Scientist: The target is the anti-sigma F factor antagonist from Bacillota: MQLDFKVKNESLLVNFNGELDHHTAKYVRDKIDEAYADHNTNNIVIDLNNLNFMDSSGIGLLMGRYKIVTQKGGNLSIINVSPRVEKILKMSGILKIVNILDTDQADKFLRE

The starting antibody Fv, numbered sequentially along each chain, is: VH: QITLKESGPTLVKPTQTLTLTCTVSGFLLASSIMHWIRQPPGKALEWLGVIVNDEFMSYNAAFMSRLTITKDNSKNQVVLTMNNMDPVDTATYYCARFDNDQLGLAYWGQGTLVTVSS VL: DIQMTQSPSSLSASVGDRVTITCKASQDILDLLAWYQQKPGKAPKLLIYDASSRATGVPDRFSGSGYGTDFTFTISSLQPEDIATYFCQQLYDIPWTFGQGTKLEIK

Predicted structure:
């Protein structure tokens, strides 16, 4: 699992590369929290373009970051989710509180 | 080997609080999505709620005012608490684990029958 | 809440028969539907997920199909050990809901 970070406006963009499961979740959580604190951004945007697998450790990680971000008045959003990962997110109920941005919304976010 | 086992009282009086414990083994509870489901005698299964971690649980609206689900990863236990029991709550109560590979409730406990009567 | 309506509520068939059970969702649930077998006094057993995929260890005679609101579960050649009640379940949105069940008996 490798993470790439980019800052745009008030948002920390986090690119996931690999699998998010119980073996990788602690590392991913710690790196995101470190980057979020270091860049002092309001929002987090999770880019799942290079992620094909997520278990409940991954869902817990997303929910934990959602709580941290919303306590600071920001938002957590998800982009570029695969059909399989979207099913897992939907079935977990997380999409009731966390939004997936569509292509147009994602393009506006990534515009420099 | 994955196992789930429900335990707790089998007879509860009306207005009392039910506490059921699901004890698990063979998997990492901390990384698992756990559900409680019940089945009244001769009737359909009813989903009660889900717990992912201490910060994410969701309950069926029909029960949410009197239902709490907690998860103790160090004890391998998921606990259901249901207040103000009524005879209509008589059912077999199951805990179950969601399976990411089979996208469903692939692992169930044997269930425990809880009878609510005077 | 999404309602799941099964048909028929009970069914009697002979060994070797093809058995078909249907499940209708009150709204579009994509392919996020599972089928379970429950024998008397036992917990449900997952047979089919994603509407058409067999769970681990489930015999080939069990199959499912459908997308959207209309779903079908089939036992291609009924065996004596298939006496049970069968339930569909939607996993599209919480609260997850189950069909009322179809009780299958052997003639």
């Amino acid at each position: 699992m490798q993470l790439d970070f980019k800052v745009k406006n008030e948002s920390l963009l986090v690119n996931f590369n690999g699998e998010l499961d119980h073996h990788t979740a602690k590392y991913v959580r710690d790196k995101i929290d470190e980057a979020y604190a270091d860049h002092n951004t309001n929002n987090i945007v999770i880019d799942l373009n290079n992620l094909n697998f997520m278990d409940s450790s991954g869902i817990g990680l997303l929910m934990g970051r959602y709580k941290i971000v919303t306590q600071k008045g920001g938002n957590l959003s998800i982009i570029n989710v695969s059909p399989r990962v979207e099913k897992i997110l939907k079935m977990s109920g997380i999409l009731k509180i966390v939004n997936i941005l569509d292509t147009d919304q994602a393009d506006k976010f990534l515009r420099e | 080997q994955i196992t789930l086992k429900e335990s707790g009282p089998t007879l509860v009086k009306p207005t009392q609080t039910l506490t059921l414990t699901c004890t698990v083994s063979g998997f990492l509870l901390a990384s698992s999505i756990m559900h409680w489901i019940r089945q009244p005698p001769g009737k359909a299964l009813e989903w009660l709620g889900v717990i992912v971690n201490d910060e994410f649980m969701s309950y069926n609206a029909a029960f949410m005012s009197r239902l709490t689900i907690t998860k103790d990863n160090s004890k391998n236990q998921v606990v259901l608490t249901m207040n103000n029991m009524d005879p209509v709550d008589t059912a077999t109560y199951y805990c179950a684990r969601f399976d990411n590979d089979q996208l469903g409730l692939a692992y169930w406990g044997q269930g425990t029958l809880v009878t609510v009567s005077s | 809440d999404i309602q799941m309506t099964q048909s028929p509520s009970s069914l009697s068939a002979s060994v070797g028969d093809r058995v078909t059970i249907t499940c209708k969702a009150s709204q579009d649930i994509l392919d996020l539907l599972a089928w379970y077998q429950q024998k008397p006094g036992k917990a449900p057993k997952l047979l089919i997920y994603d509407a058409s995929s067999r769970a681990t260890g489930v015999p080939d005679r069990f199959s499912g199909s459908g997308y959207g609101t209309d779903f079908t579960f089939t036992i291609s050649s009924l065996q004596p050990e298939d006496i049970a009640t069968y339930f569909c379940q939607q996993l599209y949105d919480i609260p997850w809901t189950f069909g009322q069940g179809t009780k299958l008996e052997i003639k």

All structures and binding effects here are computed rather than measured.

The first trial is VL L32F. What does it do?

Colleague: VL Leu32 rests against target Lys87 and Met91. The edit scores above the start and gives us a new baseline. Phenylalanine keeps those contacts and adds target Lys90, probably because its broad ring spans more of the helix.

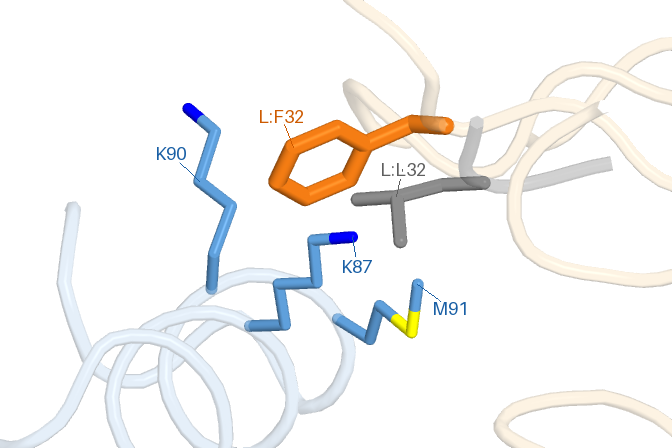
VL L32F beside target Lys87, Lys90 and Met91, with the old side chain gray, the new one orange and target residues blue. Only one of the repeated predictions is pictured each time, with dashes for its possible hydrogen bonds; the description keeps to bonds found in a majority of the models.

Scientist: What about VH D101W, in CDR-H3?

Colleague: VH Asp101 meets target Arg84 through a salt bridge and a hydrogen bond from its own backbone. Tryptophan comes out behind in the prediction. It keeps the hydrogen bond and lies against target Phe53 and Arg84, but that apparently does not repay the lost charge pairing.

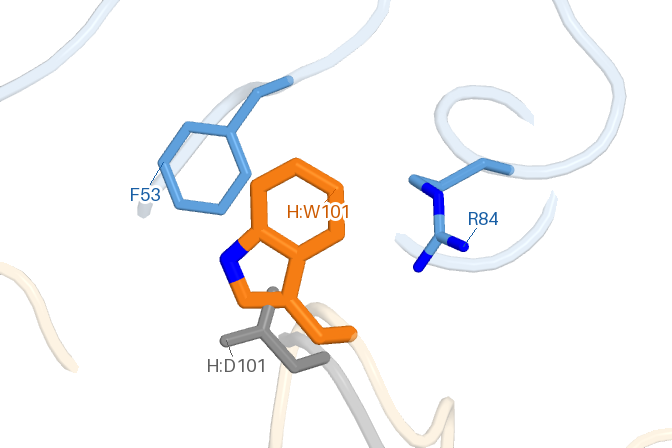
VH D101W with target Phe53 and Arg84.

Scientist: How do VH S31T and VL L91I fare together?

Colleague: VH Ser31 touches target Asp55 and hydrogen-bonds to Ser56, while VL Leu91 contacts target Met91. The pair is inferior by the score. Threonine loses target Asp55 and the backbone-to-backbone bond with Ser56, though isoleucine adds target Lys87. Both new side chains branch close to the backbone and may fit awkwardly, but neither edit is isolated.

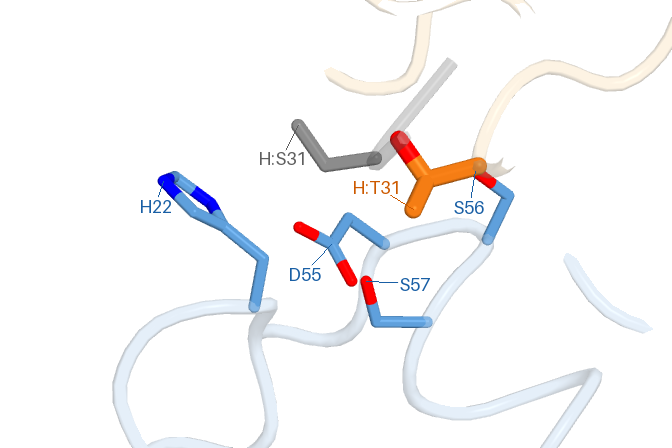
VH S31T with target His22, Asp55, Ser56 and Ser57.

Scientist: And VH N100S with VL Y92E?

Colleague: VH Asn100 hydrogen-bonds to the target's Met54 backbone and to Arg84, and touches Ile88. VL Tyr92 lies along target Lys90. This trial scores far below the baseline. No reliable bound arrangement emerges, so I can only suggest that serine is too short to reach the target backbone, or that the tyrosine ring is missed.

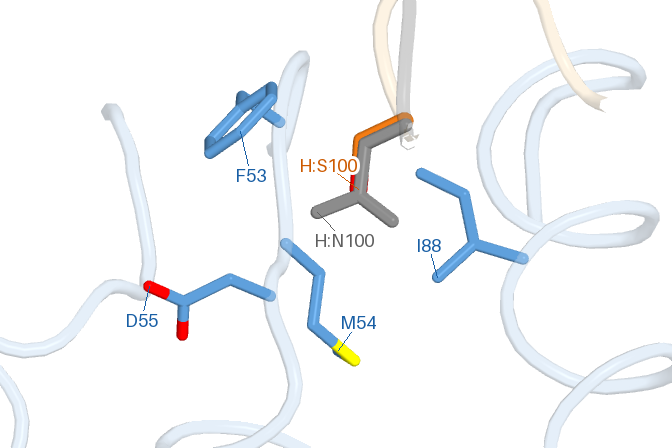
VH N100S with target Phe53, Met54, Asp55 and Ile88.

Scientist: What happens with VH N100Q alone?

Colleague: It replaces the same asparagine, next to target Met54, Arg84 and Ile88, and is predicted to be harmless, with no clear gain. Glutamine preserves the hydrogen bonds and trades target Ile88 for Asp55, so either amide seems to serve. The baseline keeps asparagine.

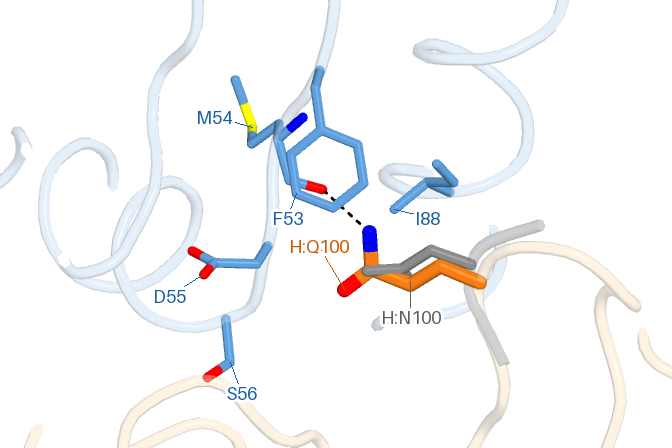
VH N100Q with target Phe53, Met54, Asp55 and Ile88.

Scientist: How does VH D101Y do?

Colleague: This again replaces the aspartate paired with target Arg84, and it scores below the baseline. Tyrosine retains the backbone hydrogen bond and reaches target Phe53, but cannot form the salt bridge. Both aromatic replacements also cost VH Leu103 its contact with target Ile88, so lost charge and added bulk may each matter.

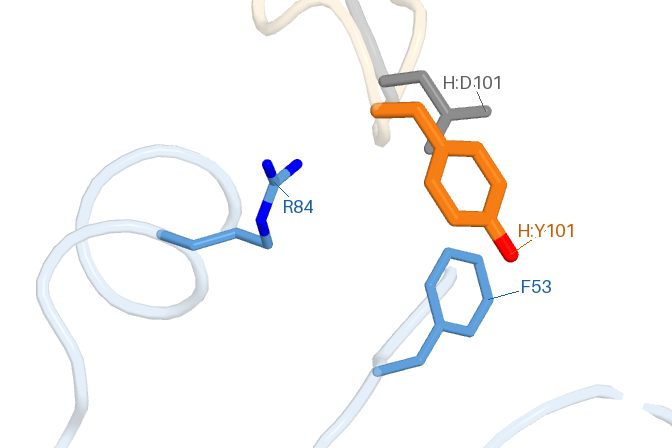
VH D101Y with target Phe53 and Arg84.

Scientist: What about VH L103F, in the same loop?

Colleague: VH Leu103 sits among target Lys87, Ile88 and Met91. The edit is predicted to be very harmful. The complex has no dependable structure to inspect, but a rigid ring may be too large for the space leucine fills.

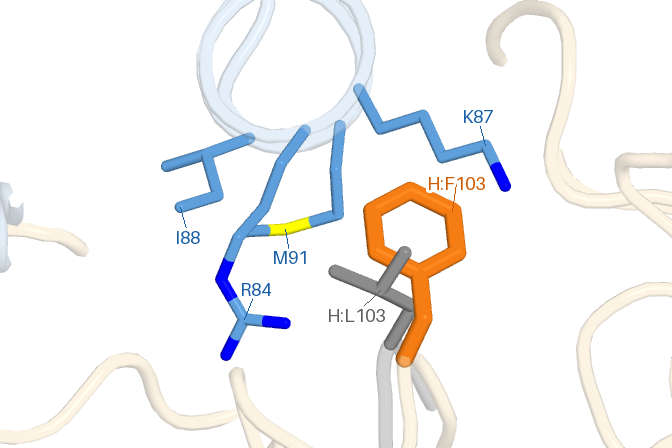
VH L103F with target Arg84, Lys87, Ile88 and Met91.

Scientist: What comes of VH F56R plus VL D31N?

Colleague: VH Phe56 covers a largely nonpolar target patch of Ile59, Met63, Ser92, Gly93 and Ile94. VL Asp31 forms a salt bridge with target Lys87. The pair comes out far behind in the prediction, and the antibody cannot be placed with confidence. Putting a charge on that patch could be costly, as could removing the salt bridge.

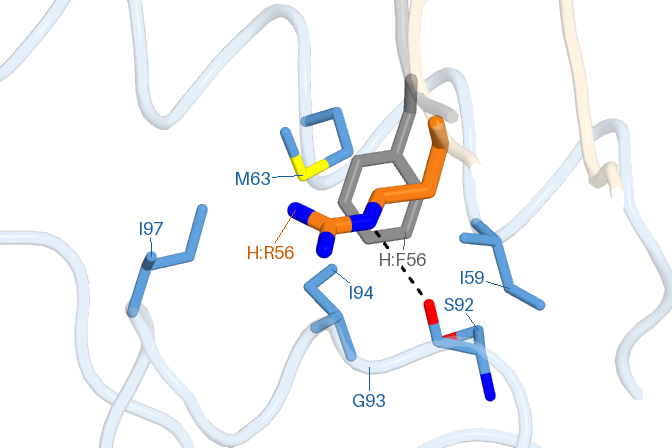
VH F56R with target Ile59, Met63, Ile94 and Ile97.

Scientist: And VL W96H, in CDR-L3?

Colleague: VL Trp96 leans on target Met91. Histidine is superior by the score and joins the baseline. It still touches that methionine and now hydrogen-bonds to its backbone. VH His35 also gains contact with target Met91, although VL Phe32 loses it, and VH Val50 and VH Ser58 engage target Ser92. The smaller polar ring plausibly lets the target settle closer between the chains.

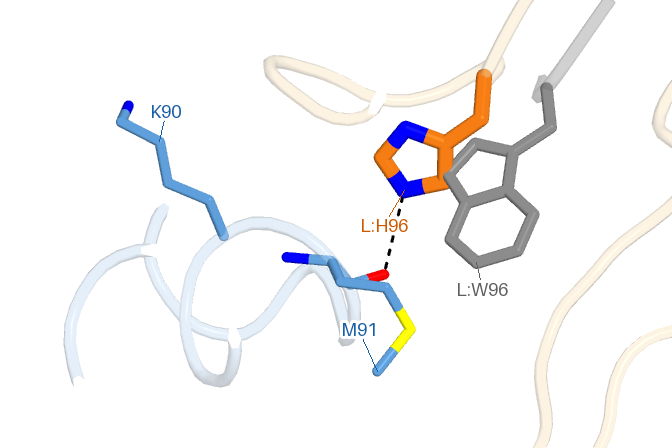
VL W96H with target Lys90 and Met91.

Scientist: How about VH I33M together with VH N53T?

Colleague: VH Ile33 contacts target Ser56 and Met91, while VH Asn53 only grazes target Gly60. The combination is predicted to be helpful, and both edits carry forward. Methionine lies against target Ile59, Met91 and Ser92, and threonine stays peripheral. VH Val52 and VH Leu105 gain contacts, while VH Glu55 loses its salt bridge to target Lys67. Flexible methionine may fill the space better, but the credit belongs to the pair.

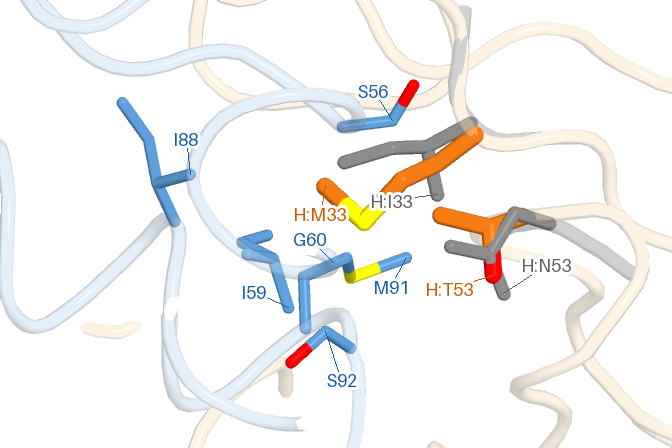
VH I33M and VH N53T with target Ser56, Ile59, Gly60, Met91 and Ser92.

Scientist: What does VL F32Y do?

Colleague: In this baseline, VL Phe32 touches target Glu86, Lys87 and Lys90. Tyrosine scores about level, so phenylalanine stays. The new ring keeps the lysine contacts without the glutamate one, and its hydroxyl seems to add nothing.

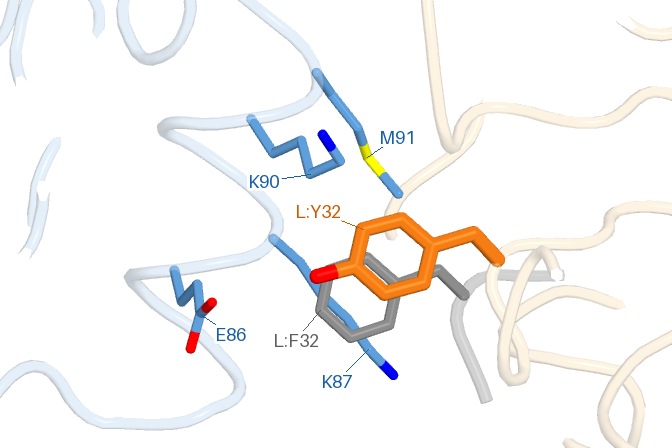
VL F32Y with target Glu86, Lys87, Lys90 and Met91.

Scientist: And VH N100Q on the current baseline?

Colleague: VH Asn100 now touches target Phe53 and Ile88, besides bonding to Met54 and Arg84. The prediction is again essentially unchanged, and the edit is not kept. Glutamine adds target Asp55 but this time lacks the bond to Met54, which suggests that bond is dispensable when enough packing remains.

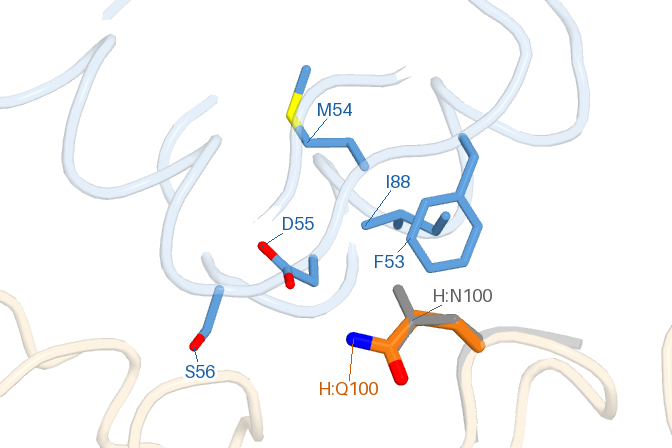
VH N100Q with target Phe53, Met54, Asp55 and Ile88.

Scientist: What happens with VH S31N and VL F32E?

Colleague: VH Ser31 engages target Asp55 and Ser56, and VL Phe32 spans target Glu86, Lys87 and Lys90. The pair roughly ties with the baseline by the score and is not adopted. Asparagine reproduces serine's contacts, while glutamate lies along the lysines and forms a salt bridge with target Lys90. That attraction may offset the missing ring and some lost CDR-H3 packing, though the edits could mask each other.

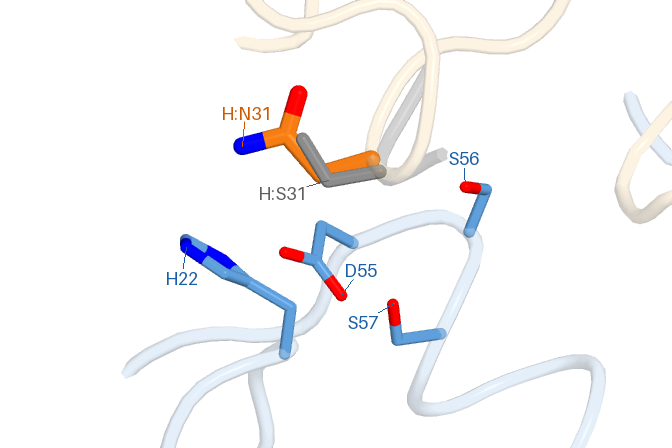
VH S31N with target His22, Asp55, Ser56 and Ser57.

Scientist: How does VH V52L fare, in CDR-H2?

Colleague: VH Val52 nestles against target Ser56, Ile59 and Ser92, with its backbone bonded to Ser56. Leucine is inferior by the score. Its own partners are the same, but VH Met33 loses target Ile59 while gaining Ile88, and VH Phe56 loses target Ser92 and Ile97. The longer side chain probably displaces its neighbors.

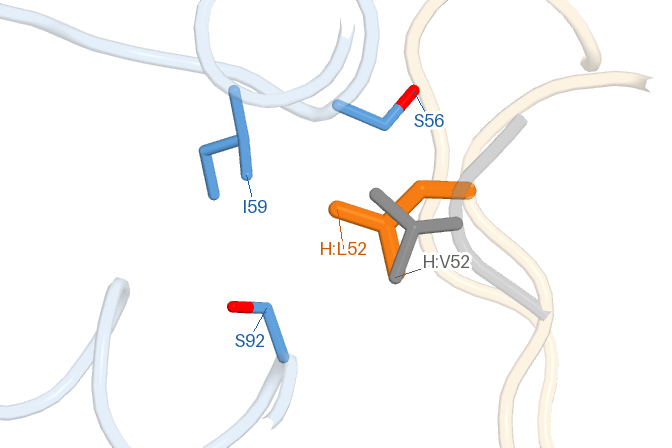
VH V52L with target Ser56, Ile59 and Ser92.

Scientist: And nearby, VH V50P?

Colleague: VH Val50 rests on target Ser92. The edit is predicted to be harmful. Proline only brushes target Met91 and Ser92, and contacts shift around it, with VH Val52 losing its hydrogen bond to target Ser56. Proline's constrained backbone may distort the strand supporting this loop.

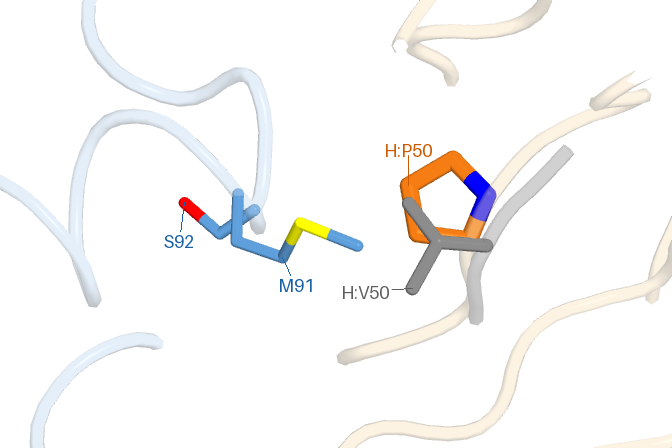
VH V50P with target Met91 and Ser92.

Scientist: What about VH L105V with VL Q89L?

Colleague: VH Leu105 touches target Met91, whereas VL Gln89 has no consistent partner on the target. Together the edits score below the baseline. Valine hardly reaches the methionine, and VL His96 loses a hydrogen bond to the backbone of target Lys90. Shortening the leucine may loosen this region, though the VL edit could act indirectly.

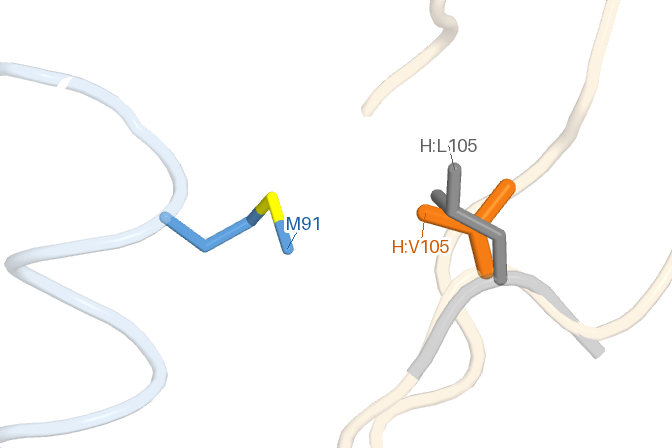
VH L105V with target Met91.

Scientist: How do VH V50A and VH F56D do together?

Colleague: VH Val50 meets target Ser92, and VH Phe56 covers target Ile59, Met63, Ser92, Ile94 and Ile97. This variant is far inferior by the score. Alanine makes no lasting contact, and aspartate retains only target Met63. Lost nonpolar packing is the likely cause, despite a restored salt bridge from VH Glu55 to target Lys67. Each edit's share is unknown.

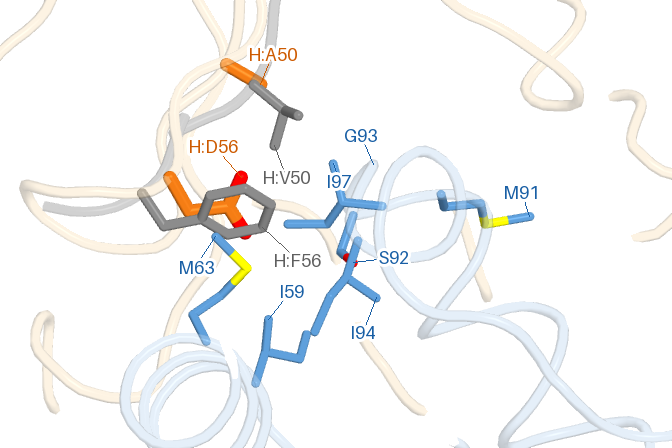
VH F56D and VH V50A with target Ile59, Met63, Ser92, Ile94 and Ile97.

Scientist: And VL F32L?

Colleague: It returns leucine to where the ring contacts target Glu86, Lys87 and Lys90. It comes out behind in the prediction, so phenylalanine stays. Leucine keeps the lysines but loses the glutamate, and VL His96 loses its bond to target Lys90. Tyrosine also misses that glutamate without penalty, so the likelier explanation is that leucine offers the lysines neither a broad ring nor an opposite charge.

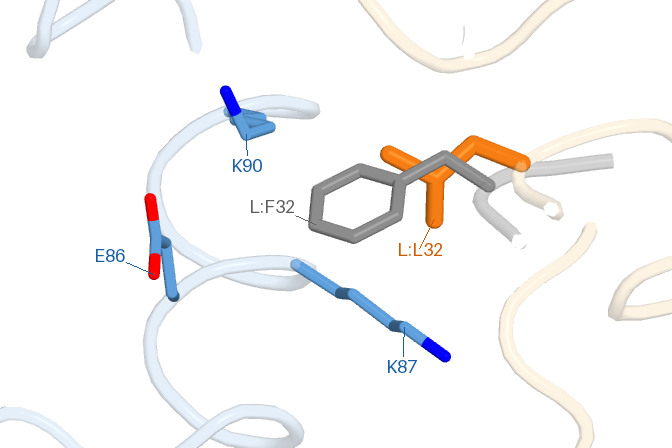
VL F32L with target Glu86, Lys87 and Lys90.

Scientist: Which design is best overall?

Colleague: The baseline carrying VH I33M, VH N53T, VL L32F and VL W96H. It scores far above the start, and its interface is predicted with confidence. Its sequence is: VH: QITLKESGPTLVKPTQTLTLTCTVSGFLLASSMMHWIRQPPGKALEWLGVIVTDEFMSYNAAFMSRLTITKDNSKNQVVLTMNNMDPVDTATYYCARFDNDQLGLAYWGQGTLVTVSS VL: DIQMTQSPSSLSASVGDRVTITCKASQDILDFLAWYQQKPGKAPKLLIYDASSRATGVPDRFSGSGYGTDFTFTISSLQPEDIATYFCQQLYDIPHTFGQGTKLEIK

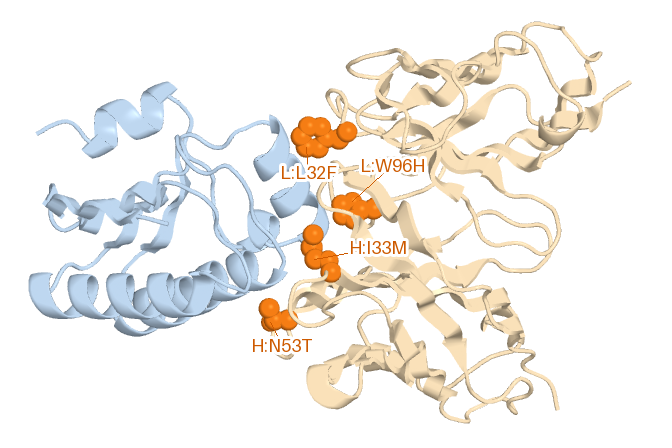
The whole final complex, with the target pale blue, the binder pale orange and side chains that differ from the start as orange spheres.

Scientist: So what does this target want from a binder?

Colleague: The predictions favor a close fit around target Met91 and Ser92. VH Met33, VH His35, VH Phe98, VH Leu105 and VL Leu91 surround that methionine, and VL 96 does better as a histidine bonding to the target backbone than as tryptophan. Alongside, they favor a large nonpolar residue, VH Phe56, over target Ile59, Met63, Ile94 and Ile97, although its charged replacements appear only in paired edits.

Target Lys87 and Lys90 suit an aromatic ring at VL 32, with glutamate a possible alternative. VL Asp31 and VL Asp50 pair with target Lys87, and VL Asp93 with target Lys96. In CDR-H3, either amide serves at VH 100, and aspartate is favored over aromatics at VH 101, though its salt bridge is absent from the final model.

The predictions argue against extra bulk at VH Val52 or VH Leu103, and against proline at VH 50. Even a swap between nonpolar residues can lower predicted binding when the existing side chain already fits.